# A minibinder for a bacterial DUF1292 domain-containing protein

Target sequence: MNSMRFRAKYVSASENGDYYQVTFENTDPAGDAADMDGPDSPYLLIQRQFEDPDGGRCYVETHDEGYIGHFRLRSIEFSPSRLLLEIARDRNNRIEVIFDIGQSEFEEVERVIDIISGRSSPDDGHAL

Starting binder, 64 residues: SNYIILYVRAKTLDKSKDKELYSLAILILESPNKIIEYEGYIAEPQYYNKKRDMYRYRVYRKPQ

Computed backbone of the complex, before any changes:
Amino acid sequence: MNSMRFRAKYVSASENGDYYQVTFENTDPAGDAADMDGPDSPYLLIQRQFEDPDGGRCYVETHDEGYIGHFRLRSIEFSPSRLLLEIARDRNNRIEVIFDIGQSEFEEVERVIDIISGRSSPDDGHAL
Amino acid sequence: SNYIILYVRAKTLDKSKDKELYSLAILILESPNKIIEYEGYIAEPQYYNKKRDMYRYRVYRKPQ
Repeated sequence: MNSMRFRAKYVSASENGDYYQVTFENTDPAGDAADMDGPDSPYLLIQRQFEDPDGGRCYVETHDEGYIGHFRLRSIEFSPSRLLLEIARDRNNRIEVIFDIGQSEFEEVERVIDIISGRSSPDDGHAL
Repeated sequence: SNYIILYVRAKTLDKSKDKELYSLAILILESPNKIIEYEGYIAEPQYYNKKRDMYRYRVYRKPQ
């Protein structure tokens, strides 16, 4: 299997302007400027912006440069303990992230994932 | 949160970000570990990962 799989300590969602982003990482985002992690600090960033659409493609970035680029997302499955992402290319197209987040965190991140994946519209302001 | 995360590595700069974020990444590499202002965005340094030669910044719209 040519998939990437790692555990994340920190899962978060962010938005600014027309950018929507989720991150799965192992370095404390509140940490110091010094490099505090070991050589294997895996991360996944998924981002979409809507001001200048890119045919529905999302920016994907990981610690492994072979997974960096703009891709359509064939599928994205998200639960309180797991993310399974398939990007639209022939090889090295599956990313699995394992974590453990509470229901409130899950709902906050799920909202942004739904916007990124096109299941929800960013312009509706999304009535809760 | 009301910011986004920008990872910057010179090695992968050509795997291009969106236009404004690409420009910020260039400016960060030219003046690392400083606050950068560009086209109404503010980019604030958070940390540097020595093993990946990678900077992590928070990016947000400049307050009016």

The site on this DUF1292 protein spans strands bearing Tyr19, Gln21, Glu25 and Glu61, loops around Pro29 and Tyr43, and a helix bearing Glu65. All structures and binding effects here are model predictions, so experiments might show something different.

Each trial makes one mutation in the current lead, which at first is the starting binder.

## The binder's N-terminus and strands 1 and 3

Trial 1. How does binding shift, if at all, with Tyr48Phe?

Result: It is predicted to stay about level, so the lead stands. On strand 3, tyrosine only grazes the target's Ala33 and Asp35, and phenylalanine only grazes its Met36. The hydroxyl appears to contribute little.

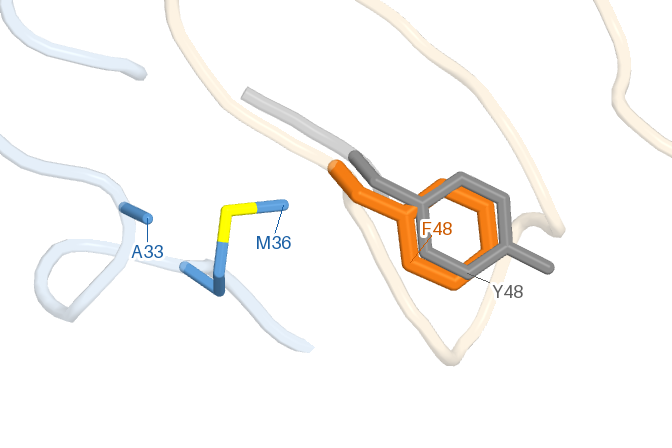
Tyr48Phe near the target's Ala33 and Met36, with the old side chain gray, the new one orange and target residues blue. Each close-up shows one of several predicted models, with close polar atoms joined by dashes; a bond that most other predictions lack is treated as absent in the text.

Trial 2. Is Ile4Pro a gain-of-affinity mutation?

Result: No, predicted affinity falls sharply, and the mutation is dropped. Isoleucine on strand 1 rests against the target's Tyr19 and Gln21, whereas the proline variant cannot be placed reliably. Proline lacks a backbone NH and restricts the chain, so it probably distorts the strand.

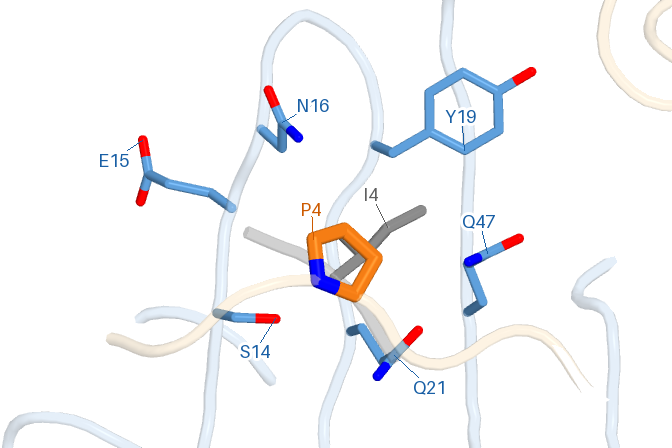
Ile4Pro with the target's Ser14, Asn16, Tyr19 and Gln21.

Trial 3. Does Tyr41Trp favour or disfavour binding?

Result: It favours binding in the model and becomes the current lead. Tyrosine on strand 3 hardly reaches the target's Asn16 and Tyr19, while tryptophan settles against Tyr19. The larger ring plausibly closes a gap, though contacts elsewhere also change.

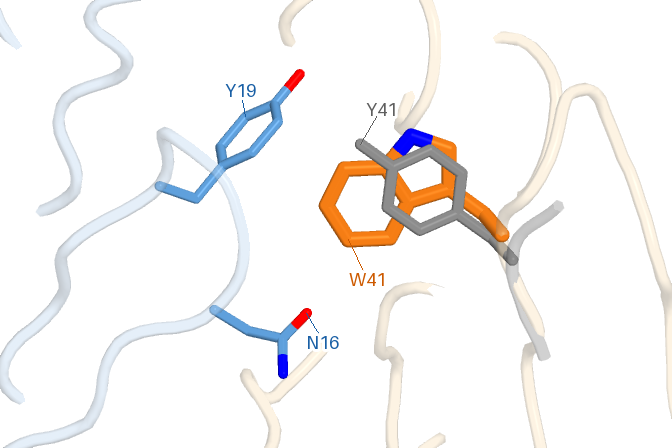
Tyr41Trp beside the target's Asn16 and Tyr19.

Trial 4. What happens to binding with Ser1Gln?

Result: Computed binding hardly moves, and Ser1 stays. Serine makes backbone hydrogen bonds with the target's Ala13 and Glu15. Glutamine keeps the Glu15 bond and leans on the target's Ser14. Pairing through the backbone may explain the tolerance for another side chain.

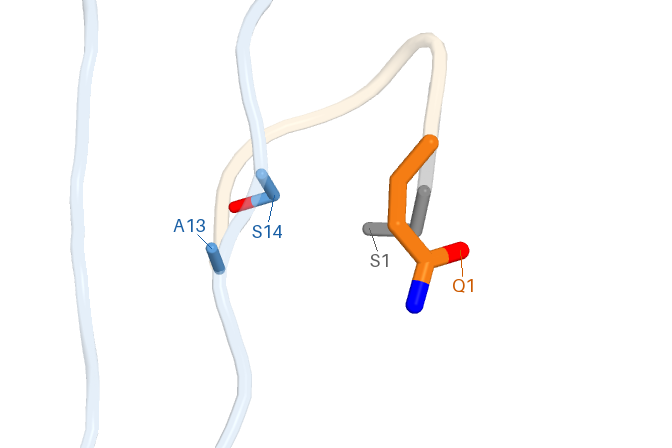
Ser1Gln beside the target's Ala13 and Ser14.

Trial 5. Does Trp41Glu raise affinity?

Result: No, predicted affinity is essentially unchanged, and Trp41 stays. Glutamate gives up the packing against the target's Tyr19 but hydrogen-bonds to its Asn16. Either contact seems to serve, so a large ring is not the only option here.

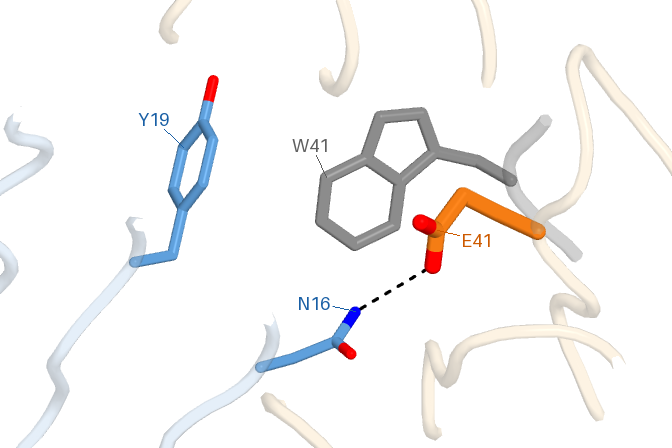
Trp41Glu with the target's Asn16 and Tyr19.

Trial 6. Does Tyr47Phe help or hinder binding?

Result: It is predicted to do neither and is not kept. Tyrosine on strand 3 lies against the target's Thr27, Ala33 and Met36, and phenylalanine retains Thr27 and Ala33. Both the hydroxyl and the Met36 contact look dispensable.

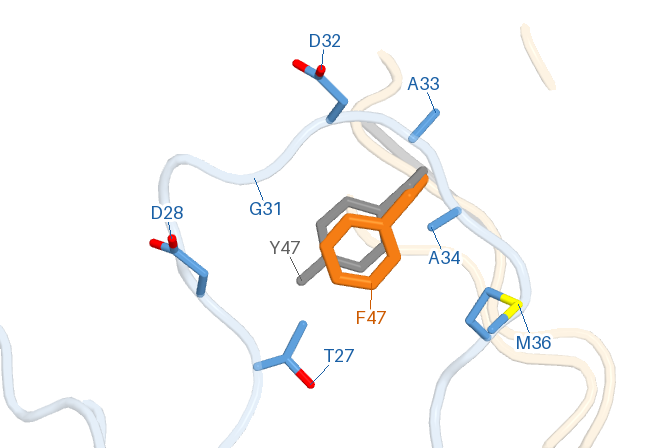
Tyr47Phe along the target loop carrying Thr27, Ala33 and Met36.

## The binder's strand 4, loops and helix

Trial 7. Which way, if any, does Arg56Leu move binding?

Result: Predicted binding drops steeply, so Arg56 stays. This strand 4 arginine forms a salt bridge with the target's Glu25, touches its Pro29 and hydrogen-bonds to that proline's backbone. The leucine variant has no dependable bound arrangement, probably because leucine offers neither the charge nor the hydrogen bond.

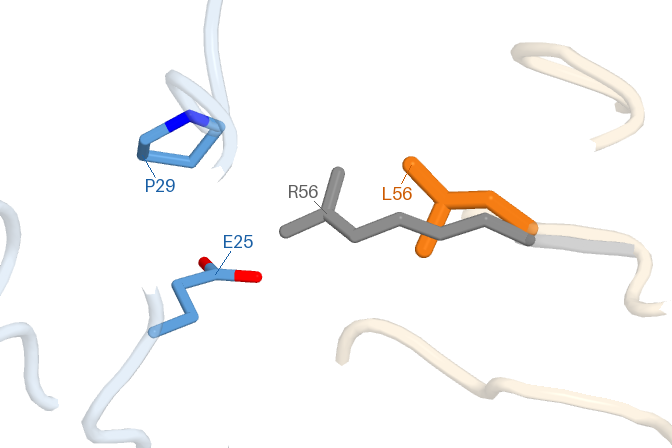
Arg56Leu overlaid on the current lead's pose, with the target's Glu25 and Pro29.

Trial 8. Does Lys51Asp bring a gain in affinity?

Result: No, modelled affinity is much the same, and the lead stands. Both residues touch the target's Pro39 from a binder loop. Neither forms a salt bridge, which may be why reversing the charge matters little.

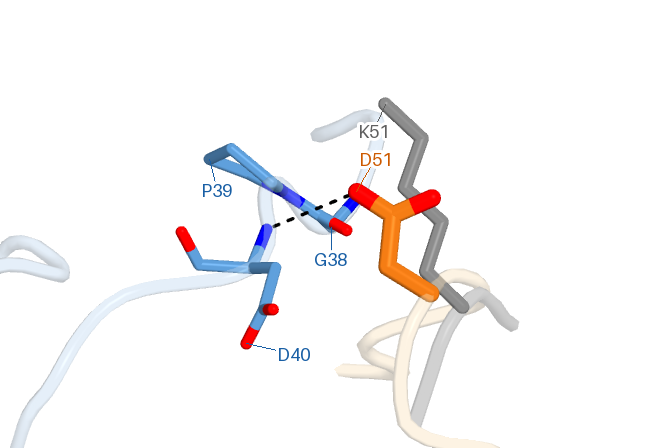
Lys51Asp near the target's Gly38, Pro39 and Asp40.

Trial 9. Is Leu21Tyr favourable or unfavourable for binding?

Result: It is predicted to be unfavourable and is set aside. Leucine and tyrosine both meet the target's Tyr19 from the helix, but the binder's Asp18 loses its own contact with that ring. Crowding is possible, although the contacts do not settle the cause.

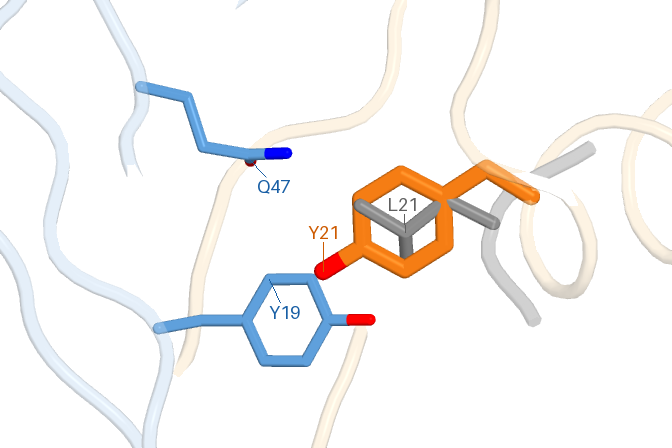
Leu21Tyr beside the target's Tyr19 and Gln47.

Trial 10. How does binding respond to Lys11Leu?

Result: The prediction shows no clear shift, and Lys11 stays. The loop lysine's salt bridge with the target's Glu65 disappears, and leucine finds no lasting partner. The binder's Thr12 gains a hydrogen bond to Glu65, which may compensate.

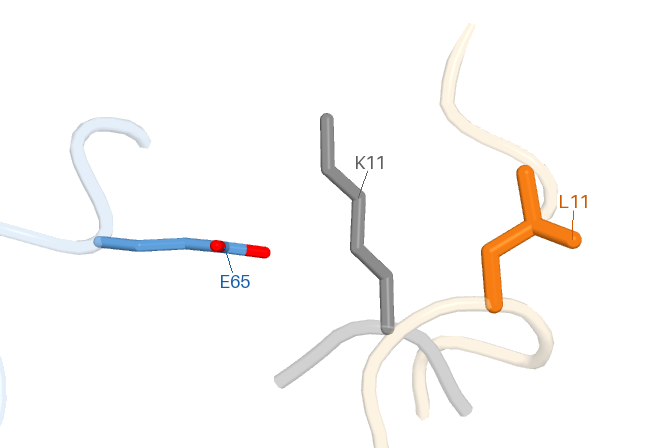
Lys11Leu with the target's Glu65.

## Around the target's Tyr43, Tyr19 and Tyr59

Trial 11. Is affinity higher with Tyr7Phe?

Result: Yes, predicted affinity improves, and the mutation joins Trp41 in the current lead. Tyrosine on strand 1 hydrogen-bonds to the target's Glu25 and sits against its Tyr43, Leu45 and Glu61. Phenylalanine keeps the Tyr43 and Leu45 contacts. Perhaps the hydrogen bond did not repay the cost of taking a hydroxyl out of water in this largely nonpolar spot.

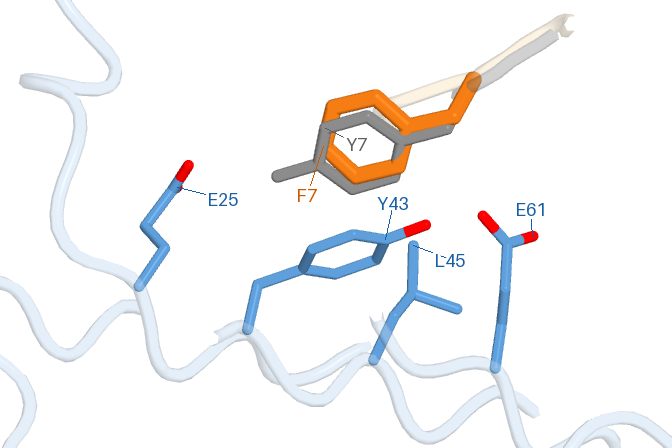
Tyr7Phe among the target's Glu25, Tyr43, Leu45 and Glu61.

Trial 12. Does Arg52Ile work for or against binding?

Result: It works against binding in the model, so Arg52 stays. The loop arginine hydrogen-bonds to the backbone of the target's Pro39 and Ser41 and also touches its Asp40 and Tyr43. Isoleucine merely skims that target loop, probably being too short, and its side chain cannot donate hydrogen bonds.

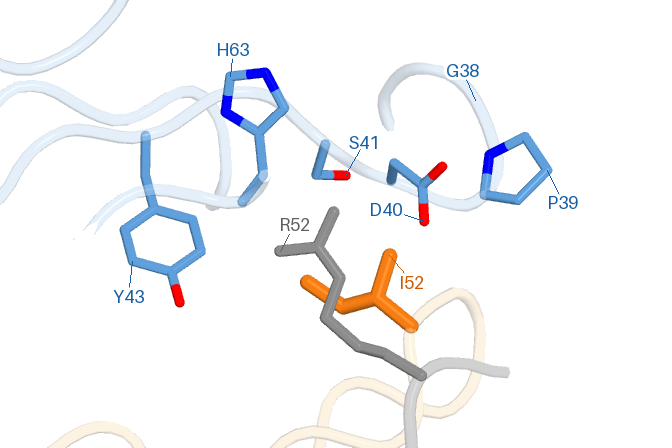
Arg52Ile facing the target's Pro39, Asp40, Ser41 and Tyr43.

Trial 13. Does binding shift with Glu20Leu?

Result: It is predicted to shift upward, and Leu20 is carried forward. Glutamate on the helix hydrogen-bonds to the target's Tyr19 but lies near its negatively charged Glu51. Leucine nestles against Tyr19 instead. Relief of repulsion and nonpolar packing could both contribute.

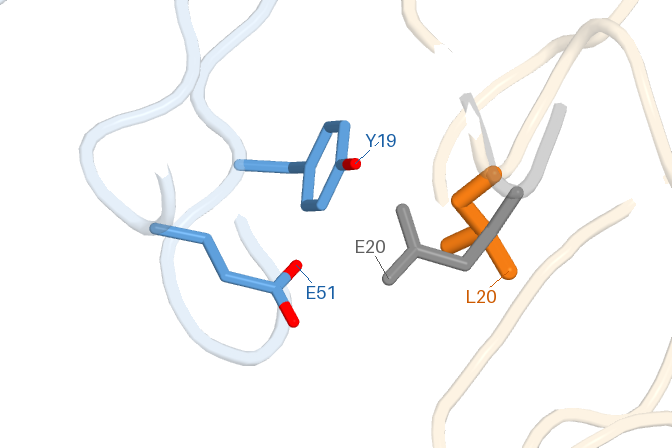
Glu20Leu with the target's Tyr19 and Glu51.

Trial 14. Is Asp14Gly an affinity-raising mutation?

Result: No, computed affinity stays about the same, and Asp14 remains. The loop aspartate hydrogen-bonds to the target's Tyr59, while glycine makes no consistent contact. The binder's Lys17 moves from the target's Tyr59 and Glu61 to its His70, suggesting that this loop can settle in more than one way.

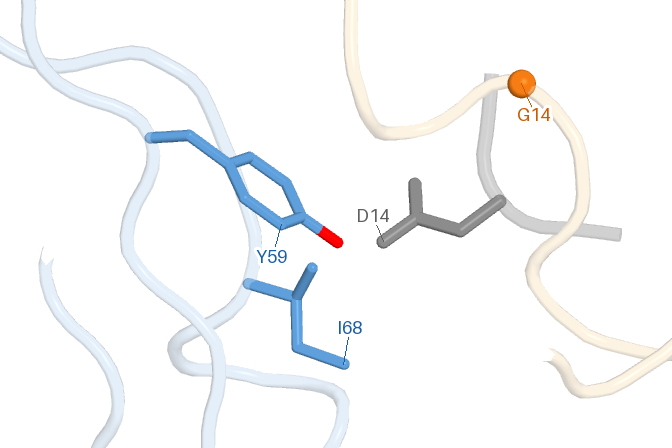
Asp14Gly near the target's Tyr59 and Ile68.

## Around the target's Asn16, Ala33 and Gln47

Trial 15. Does Tyr60Asn strengthen or weaken binding?

Result: It is predicted to weaken binding and is not kept. Tyrosine on strand 4 scarcely meets the target's Asn16, whereas asparagine hydrogen-bonds to it. The contacts do not explain the loss, though tyrosine may support the binder's own fold.

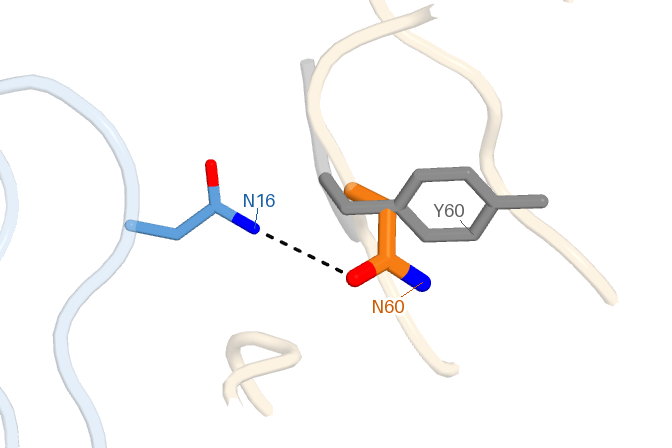
Tyr60Asn beside the target's Asn16.

Trial 16. Where does Tyr47Leu take binding?

Result: Modelled binding rises, and this variant becomes the current lead. Tyrosine at this stage touches the target's Thr27 and Ala34, while leucine fits against its Ala33. Since phenylalanine made no difference earlier, a smaller, nonaromatic shape may suit this loop. The binder's Asp18 also gains a hydrogen bond to the target's Gln47, so the cause may not be purely local.

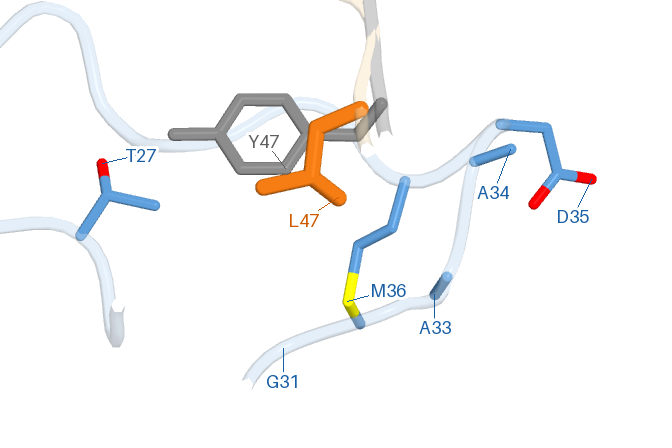
Tyr47Leu along the target's Thr27, Ala33 and Ala34.

Trial 17. Does Leu21Arg improve affinity?

Result: No, it reduces predicted affinity, and Leu21 stays. Arginine leaves the target's Tyr19 to hydrogen-bond with its Gln47, touch its Tyr59 and form a salt bridge with its Glu61. Meanwhile, the binder's Asp14 loses its bond to Tyr59. As tyrosine also fared worse here, leucine's compact fit seems to matter more than added polar contacts.

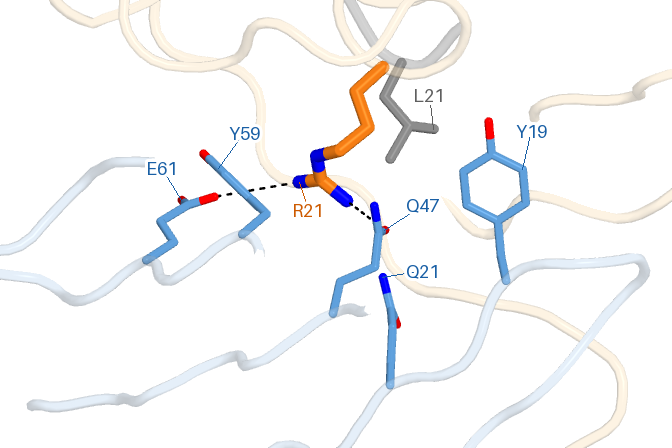
Leu21Arg among the target's Tyr19, Gln47, Tyr59 and Glu61.

## The whole interface

Which design comes out ahead?

The best design carries Tyr7Phe, Glu20Leu, Tyr41Trp and Tyr47Leu. It is predicted to bind far better than the starting binder, and its interface is modelled with confidence.

Final binder: SNYIILFVRAKTLDKSKDKLLYSLAILILESPNKIIEYEGWIAEPQLYNKKRDMYRYRVYRKPQ

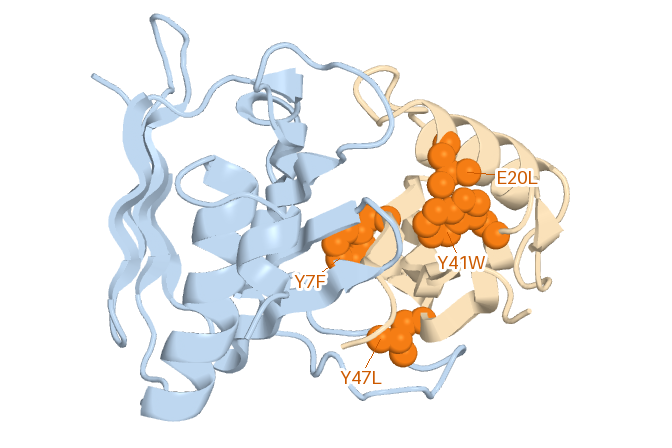
The final complex, with the target pale blue, the binder pale orange and side chains that differ from the start as orange spheres.

What does this target want from a binder?

The predictions favour nonpolar side chains around the target's Tyr19, supplied by the binder's Ile4, Leu20, Leu21 and Trp41. Glutamate at binder position 41, reaching the target's Asn16, did about as well as tryptophan. They also favour the binder's Phe7 against the target's Tyr43 and Leu45, and its Leu47 against the target's Ala33.

Long, positively charged hydrogen-bond donors are preferred at two binder positions: Arg56 for the target's Glu25, and Arg52 for the target backbone around Ser41. Binder positions 1, 11, 14, 48 and 51 each tolerated the one replacement tried.

In the binder, the predictions argue against proline at position 4, acid at 20 near the target's Glu51, tyrosine or arginine at 21, asparagine at 60, and aliphatic replacements for Arg52 or Arg56. An added hydrogen bond or salt bridge does not by itself ensure better predicted binding.